Researcher: The target is Maestro heat-like repeat-containing protein family member 2B, from alligator.

Target sequence: MSPLQDFHQGRRGRTHRALILAYSQIAVHAPQTQLLPRVERDITRRVLQHYVSSCQVLGITILNKDLDLKLTLIRSVTEISRAIQDADGSQSFQFTYKEELLGYMLDFIKEEPMDSLASPVRLTAMLAIKHLR

Starting binder sequence: QSSSELKKLIIKKKMEKAWLIFFSTIKAIDKAFEKVEEIEAAAEDDHDHKDEIDDQYDFLESLTLTAQDTFLKMLKEIKQ

A model of the two together, with the target as the first chain:
Amino acid sequence: MSPLQDFHQGRRGRTHRALILAYSQIAVHAPQTQLLPRVERDITRRVLQHYVSSCQVLGITILNKDLDLKLTLIRSVTEISRAIQDADGSQSFQFTYKEELLGYMLDFIKEEPMDSLASPVRLTAMLAIKHLR
Amino acid sequence: QSSSELKKLIIKKKMEKAWLIFFSTIKAIDKAFEKVEEIEAAAEDDHDHKDEIDDQYDFLESLTLTAQDTFLKMLKEIKQ
């Protein structure tokens, strides 16, 4: 891969990560009465689309070694899940992305070396799983 | 009760307006991604169309930052 292609892949990747964080911030700052109608189609689906697109840009197929991308998605999952829990109507809300997001968090934990005691990916993914539950 | 319901309606209308503005910006970002992919796919080597590709990435990055900053400001004002 040429240096120019590497530079442009980095620009695309950073843009996708920035959008993932922007959608998470929308969930955090949304009025409590307005989140749930938008949280699945307009927020969570778009977060996952940008995560998948960023993986495609980086050539990630099996093992994701991009620490920043993993931490970005984990933060997004935590923020969205906490926002759902705090929203009006949360007790009757069925979050259809719950199992898919749990899958990503569990995969990130499994991908971490077992001898990594202070892995930020493992620790934050475990916290995200707590909020998804 | 009716004062509380009026506040909820005002917040809902402000959120709908803010989301429409954000969604419009997201559509522009999506088109900018498509444009970059088209130019890169047509390039015959790393330097073919380089200035146009760089300009499009500058535009894409600017849109992303503007969308994030503008929408968060609108949301914070709505929650006030």

Modeller: Every structure and outcome here is a prediction, and none has been measured.

Researcher: What does Asp51→Gln do, in the binder's second helix?

Modeller: It is computed to be neutral. Neither side chain keeps a steady contact with the target, so removing the charge probably matters little. The starting design remains the template.

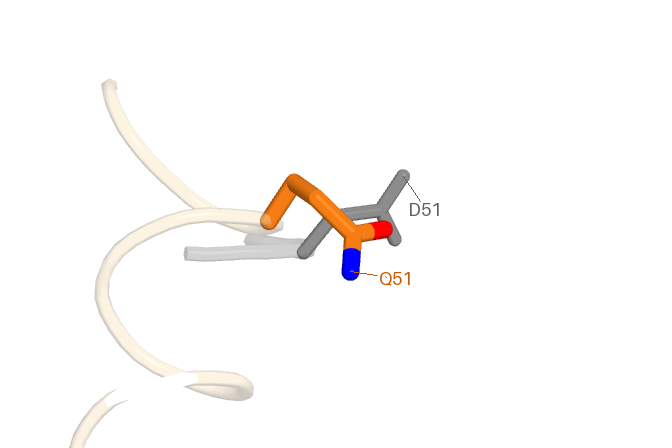
Asp51→Gln, with no target residue near enough to draw; close-ups show the old side chain in gray, the new in orange and target residues in blue. In every panel, a dashed line is a polar contact in that particular model; the discussion ignores those that don't recur across predictions.

Researcher: And Glu37→Asp, in the first helix?

Modeller: That is computed to be favorable. Glu37 has no steady partner, whereas Asp37 forms a salt bridge with the target's Arg12, which the binder's Glu40 gives up. The shorter side chain may hold the same negative charge in a better place. This mutant becomes the template.

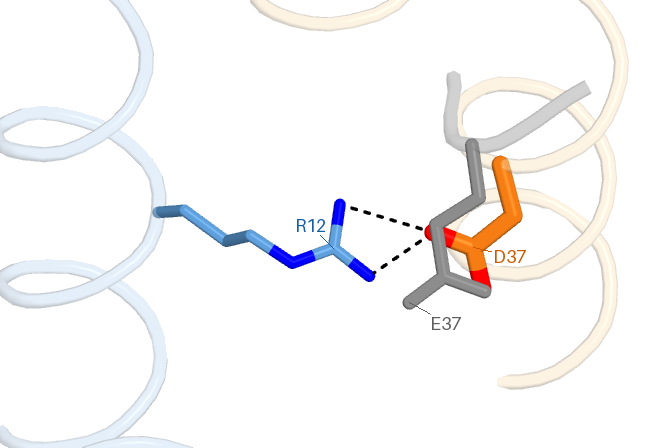
Glu37→Asp, with the target's Arg12.

Researcher: What about Asp37→Tyr at the same position?

Modeller: The mutation is computed to be unfavorable. Tyrosine rests against the target's Arg12, but the salt bridge is gone, and the binder's Phe33 also loses touch with that arginine. A neutral ring seems a poor substitute for a well-placed charge, so Asp37 stays.

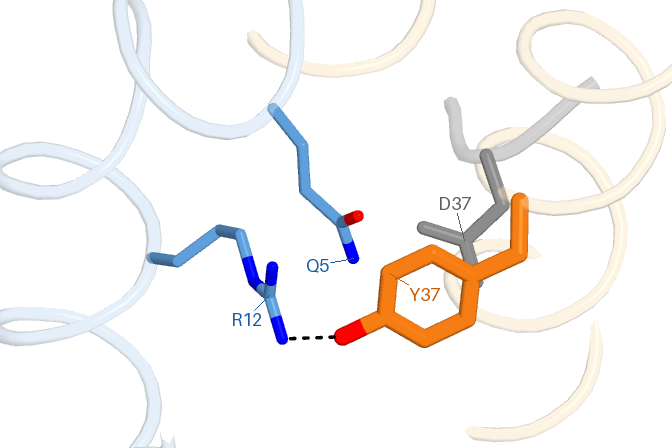
Asp37→Tyr, with the target's Gln5 and Arg12.

Researcher: How does Leu60→Phe fare, in the second helix?

Modeller: It too is computed to be unfavorable. Leu60 sits against the target's Thr15, which phenylalanine only grazes despite its size. The rigid ring may fit there less easily, and a few new contacts elsewhere evidently do not compensate. The template keeps leucine.

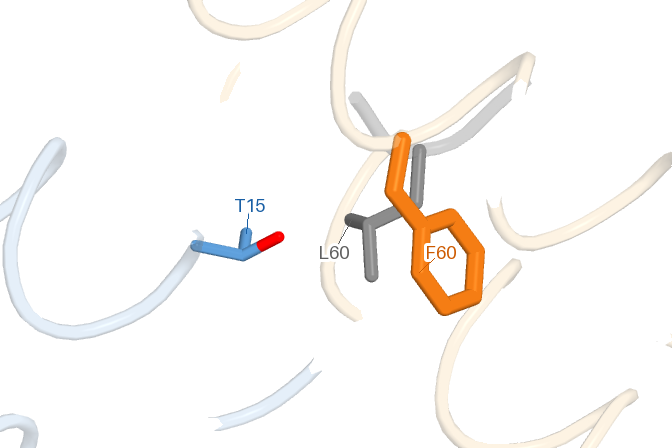
Leu60→Phe, with the target's Thr15.

Researcher: What happens with Trp19→Tyr, in the first helix?

Modeller: This exchange of aromatics is computed to be unfavorable. Tryptophan spans the target's Ile26, Arg38 and Ile43, while tyrosine retains only Arg38. The smaller ring apparently cannot cover the two hydrophobic isoleucines, and Trp19 is kept.

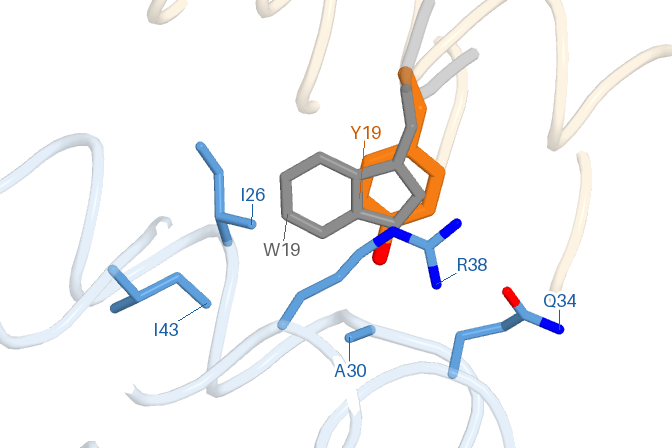
Trp19→Tyr, with the target's Ile26, Ala30, Gln34, Arg38 and Ile43.

Researcher: And Glu40→Leu, further along that helix?

Modeller: It is computed to be strongly favorable. Glu40 only brushes the target's His8 and Arg12, whereas leucine settles against Leu4 and His8. The binder's Lys50 and Ile53 also gain contact with the target's Phe7, although its Asp54 loses a hydrogen bond to His8. Trading an underused charge for a nonpolar side chain plausibly helps a hydrophobic cluster form. The template now carries Asp37 and Leu40.

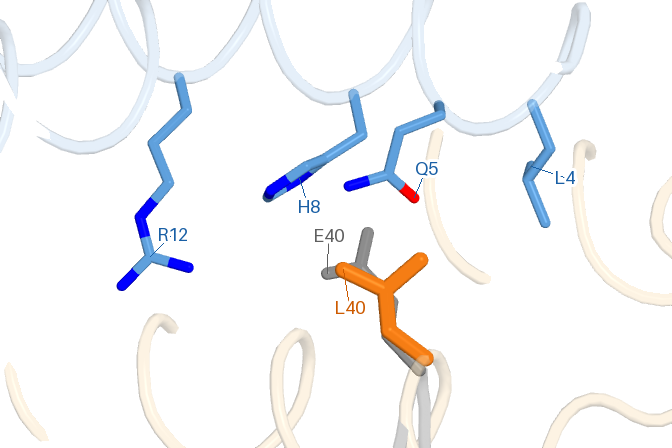
Glu40→Leu, with the target's Leu4, Gln5, His8 and Arg12.

Researcher: What about Glu44→Gly, in the loop between the helices?

Modeller: The change is computed to be unfavorable, and the template stands. Glu44 has no steady target contact and glycine scarcely reaches the target's Leu4, so the contacts do not explain the result. Glycine might make the loop too flexible.

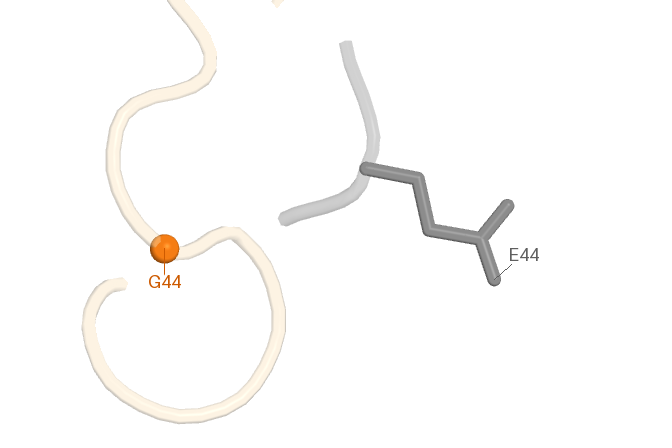
Glu44→Gly, with the old binder laid onto the new pose and no target residue near enough to draw.

Researcher: How does Glu61→Asp turn out, in the second helix?

Modeller: It is computed to be strongly unfavorable. Glu61 forms salt bridges with both Arg11 and Arg14 of the target, and aspartate keeps only the one with Arg11. Reaching both probably takes the extra methylene, and aspartate is also less suited to a helix. Glu61 stays.

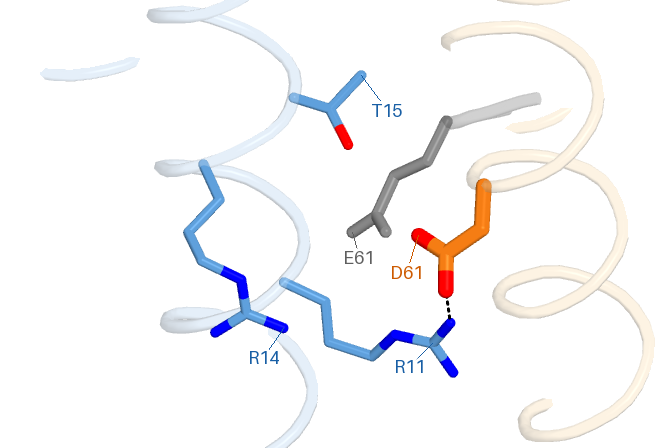
Glu61→Asp, with the target's Arg11, Arg14 and Thr15.

Researcher: And Thr64→Ser, one turn along?

Modeller: Small as it is, that mutation is computed to be very unfavorable and is dropped. Threonine nestles against the target's Ala18 and Leu19, while serine touches only Leu19. The missing methyl group may leave a gap on this nonpolar patch.

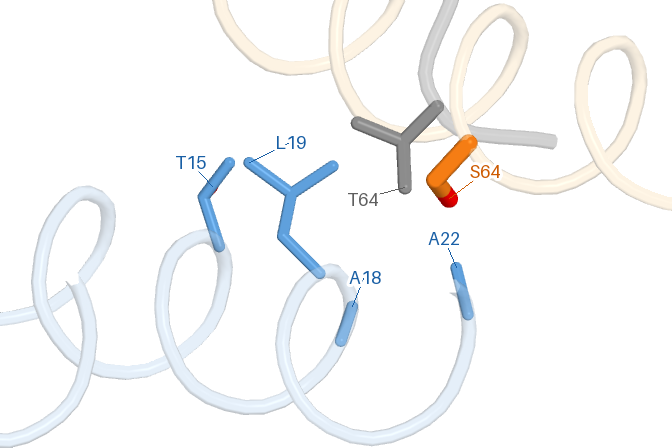
Thr64→Ser, with the target's Thr15, Ala18, Leu19 and Ala22.

Researcher: What does Thr64→Ala do?

Modeller: Alanine is likewise computed to be strongly unfavorable. It also keeps the target's Leu19 and loses Ala18. Since the outcome is similar with or without a hydroxyl, threonine's branched bulk is probably what counts. The template retains it.

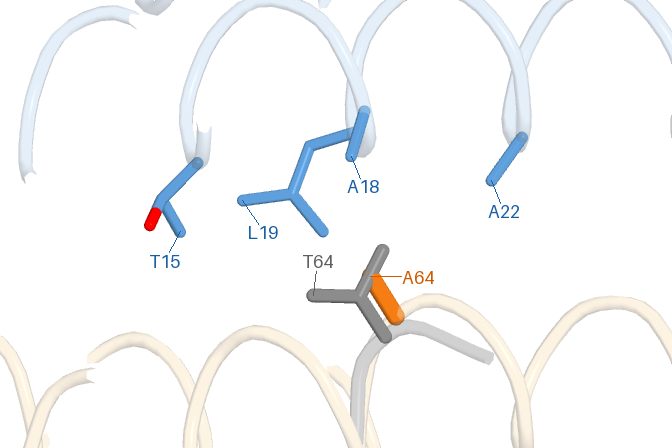
Thr64→Ala, with the target's Thr15, Ala18, Leu19 and Ala22.

Researcher: What about Gln68→Arg, on the same helix?

Modeller: This one is computed to be favorable. Glutamine lies against the target's Ala22 and Gln25, and arginine keeps only Ala22, with no salt bridge, so the local contacts offer no clear reason. Elsewhere, the binder's Leu40 exchanges the target's Leu4 for Leu58, and its Ile53 regains the target's His8. Arg68 joins the template.

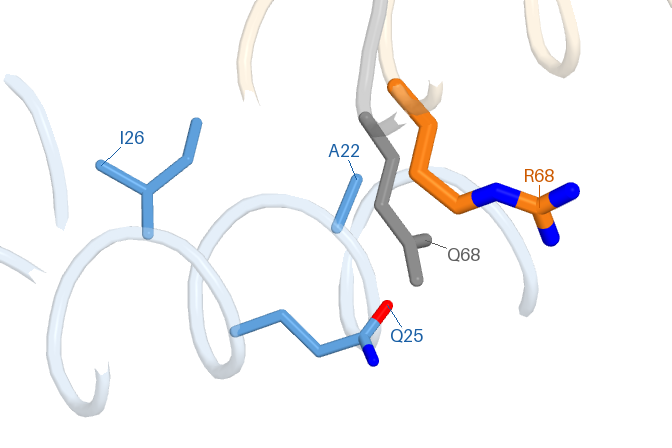
Gln68→Arg, with the target's Ala22, Gln25 and Ile26.

Researcher: How does Phe23→Leu fare, in the first helix?

Modeller: It is computed to be unfavorable. The phenyl ring lies against the target's Asp42 and Arg46, whereas leucine just skims Arg46. The binder's Trp19 also loses the target's Ile26. Leucine is hydrophobic too, but may lack the reach this position needs, so Phe23 remains.

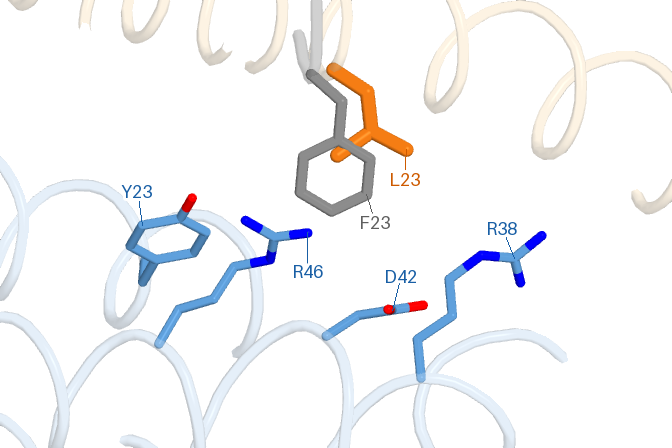
Phe23→Leu, with the target's Tyr23, Arg38, Asp42 and Arg46.

Researcher: And Lys12→His, earlier in that helix?

Modeller: That is computed to be strongly unfavorable. Lysine only grazes the target's Gln34, and histidine has no steady contact. The neighboring binder residue Ile11 loses the target's Pro31 and Gln34, but these changes hardly account for so large an effect. Lys12 is kept.

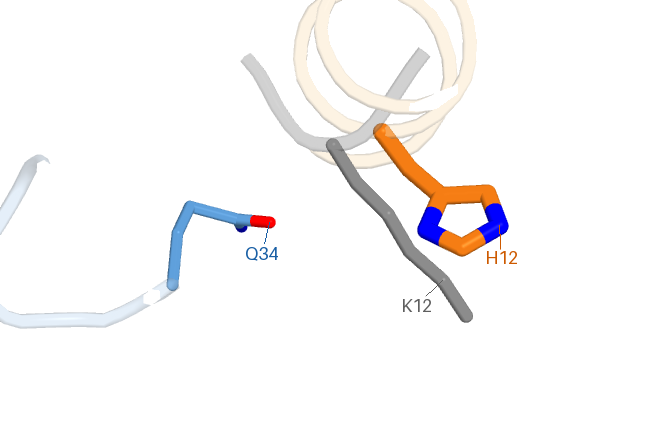
Lys12→His, with the target's Gln34.

Researcher: What happens with Arg68→Leu?

Modeller: The mutation is computed to be favorable. Arginine touches the target's Ala22, while leucine lies against Leu21 and Gln25, and the binder shifts on the target. Its Glu16 now hydrogen-bonds to the target's Gln34 and its Trp19 to the backbone of the target's Ile26, while its Ile11 and Met15 leave Pro31. Pairing two leucines makes chemical sense, though the gain may owe as much to the new pose. The template now has Asp37, Leu40 and Leu68.

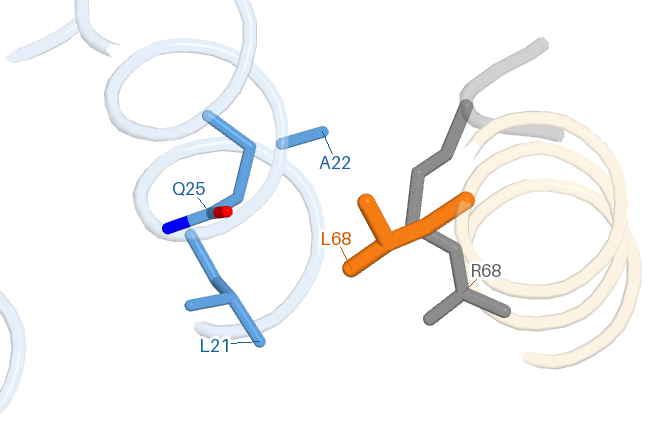
Arg68→Leu, with the target's Leu21, Ala22 and Gln25.

Researcher: What about Leu72→Gln, a turn further on?

Modeller: It is computed to be very unfavorable. Leu72 rests on the target's His29, whereas glutamine makes only glancing contact with Gln25 and His29. The pose moves, and the binder's Trp19 loses both His29 and its backbone hydrogen bond. Leucine seems to help hold this end in place, and it stays.

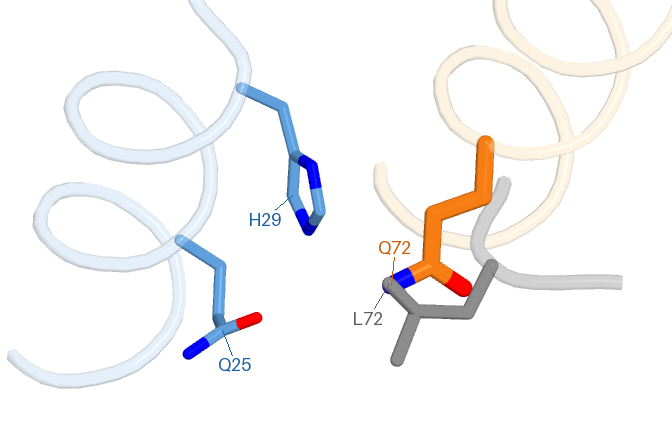
Leu72→Gln, with the target's Gln25 and His29.

Researcher: And Glu16→Ala, in the first helix?

Modeller: That is computed to make little difference. Alanine keeps the contact with the target's Pro31 but loses the hydrogen bond to Gln34. The bond therefore looks dispensable, perhaps because water can replace it. The template keeps Glu16.

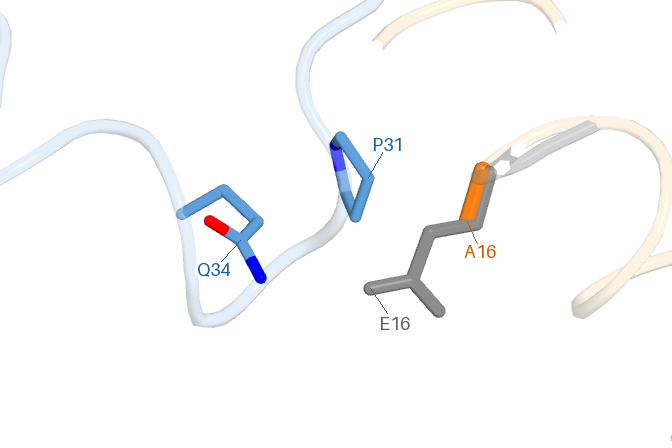
Glu16→Ala, with the target's Pro31 and Gln34.

Researcher: How does Leu75→Gln do, late in the second helix?

Modeller: It is computed to be strongly unfavorable. Both side chains touch the target's His29, and glutamine even adds a hydrogen bond to it. However, the binder's Trp19 loses His29 and its Phe22 loses the target's Ala22. As at position 72, nonpolar packing around this histidine appears to be worth more than a polar partner. Leu75 is retained.

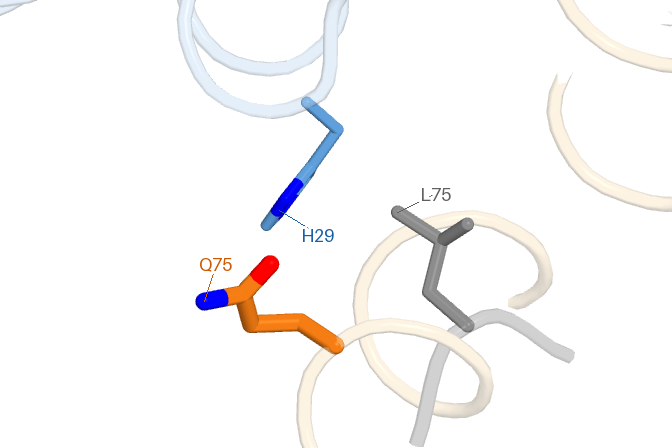
Leu75→Gln, with the target's His29 and the old binder laid onto the new pose.

Researcher: What does Phe23→Met do?

Modeller: The mutant is computed to be about level with the template, which stays unchanged. In this pose phenylalanine touches the target's Tyr23, Ile26, Arg38, Asp42 and Ile43, and methionine keeps Ile26, Arg38 and Asp42. Its long, flexible chain may supply reach that leucine lacks, although leucine was assessed in an earlier pose.

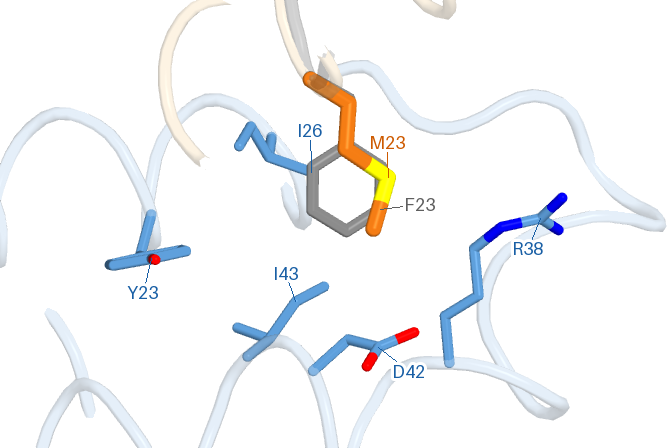
Phe23→Met, with the target's Tyr23, Ile26, Arg38, Asp42 and Ile43.

Researcher: Which design comes out best overall?

Modeller: The one carrying Glu37→Asp, Glu40→Leu and Gln68→Leu, the last by way of arginine. It is computed to be far more favorable than the start, with a confidently predicted interface.

Final binder sequence: QSSSELKKLIIKKKMEKAWLIFFSTIKAIDKAFEKVDEILAAAEDDHDHKDEIDDQYDFLESLTLTALDTFLKMLKEIKQ

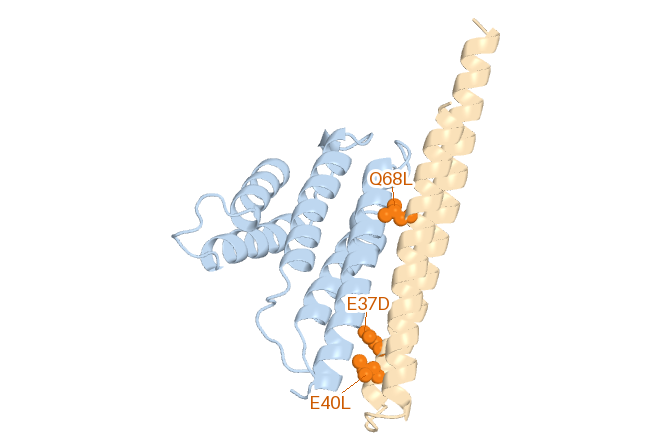
The final complex, with the target in pale blue, the binder in pale orange and side chains that differ from the start as orange spheres.

Researcher: What does this target want from a binder?

Modeller: The predictions favor acidic side chains of the right length facing its arginines: aspartate at binder position 37 for Arg12, and glutamate at 61 for Arg14 and, in some poses, Arg11. The binder's Asp30, Glu34, Asp54 and Asp58 also form salt bridges in the final model, though their importance is untested.

Elsewhere they favor well-fitted, largely nonpolar packing. That means tryptophan at 19 and phenylalanine or methionine at 23 around the target's Ile26, and threonine at 64 against Ala18 and Leu19. Leucine suits position 68 beside the target's Leu21, and positions 72 and 75 against His29. It is also preferred to glutamate at 40, although it has no steady target contact in the final pose.

The predictions argue against smaller side chains at 19, 61 and 64, leucine at 23, tyrosine at 37, phenylalanine at 60, and glutamine at 72 or 75, even when it adds a hydrogen bond. Positions 16 and 51 tolerate the changes tried, but histidine at 12 and glycine at 44 are disfavored, so a residue with little target contact is not necessarily free to change.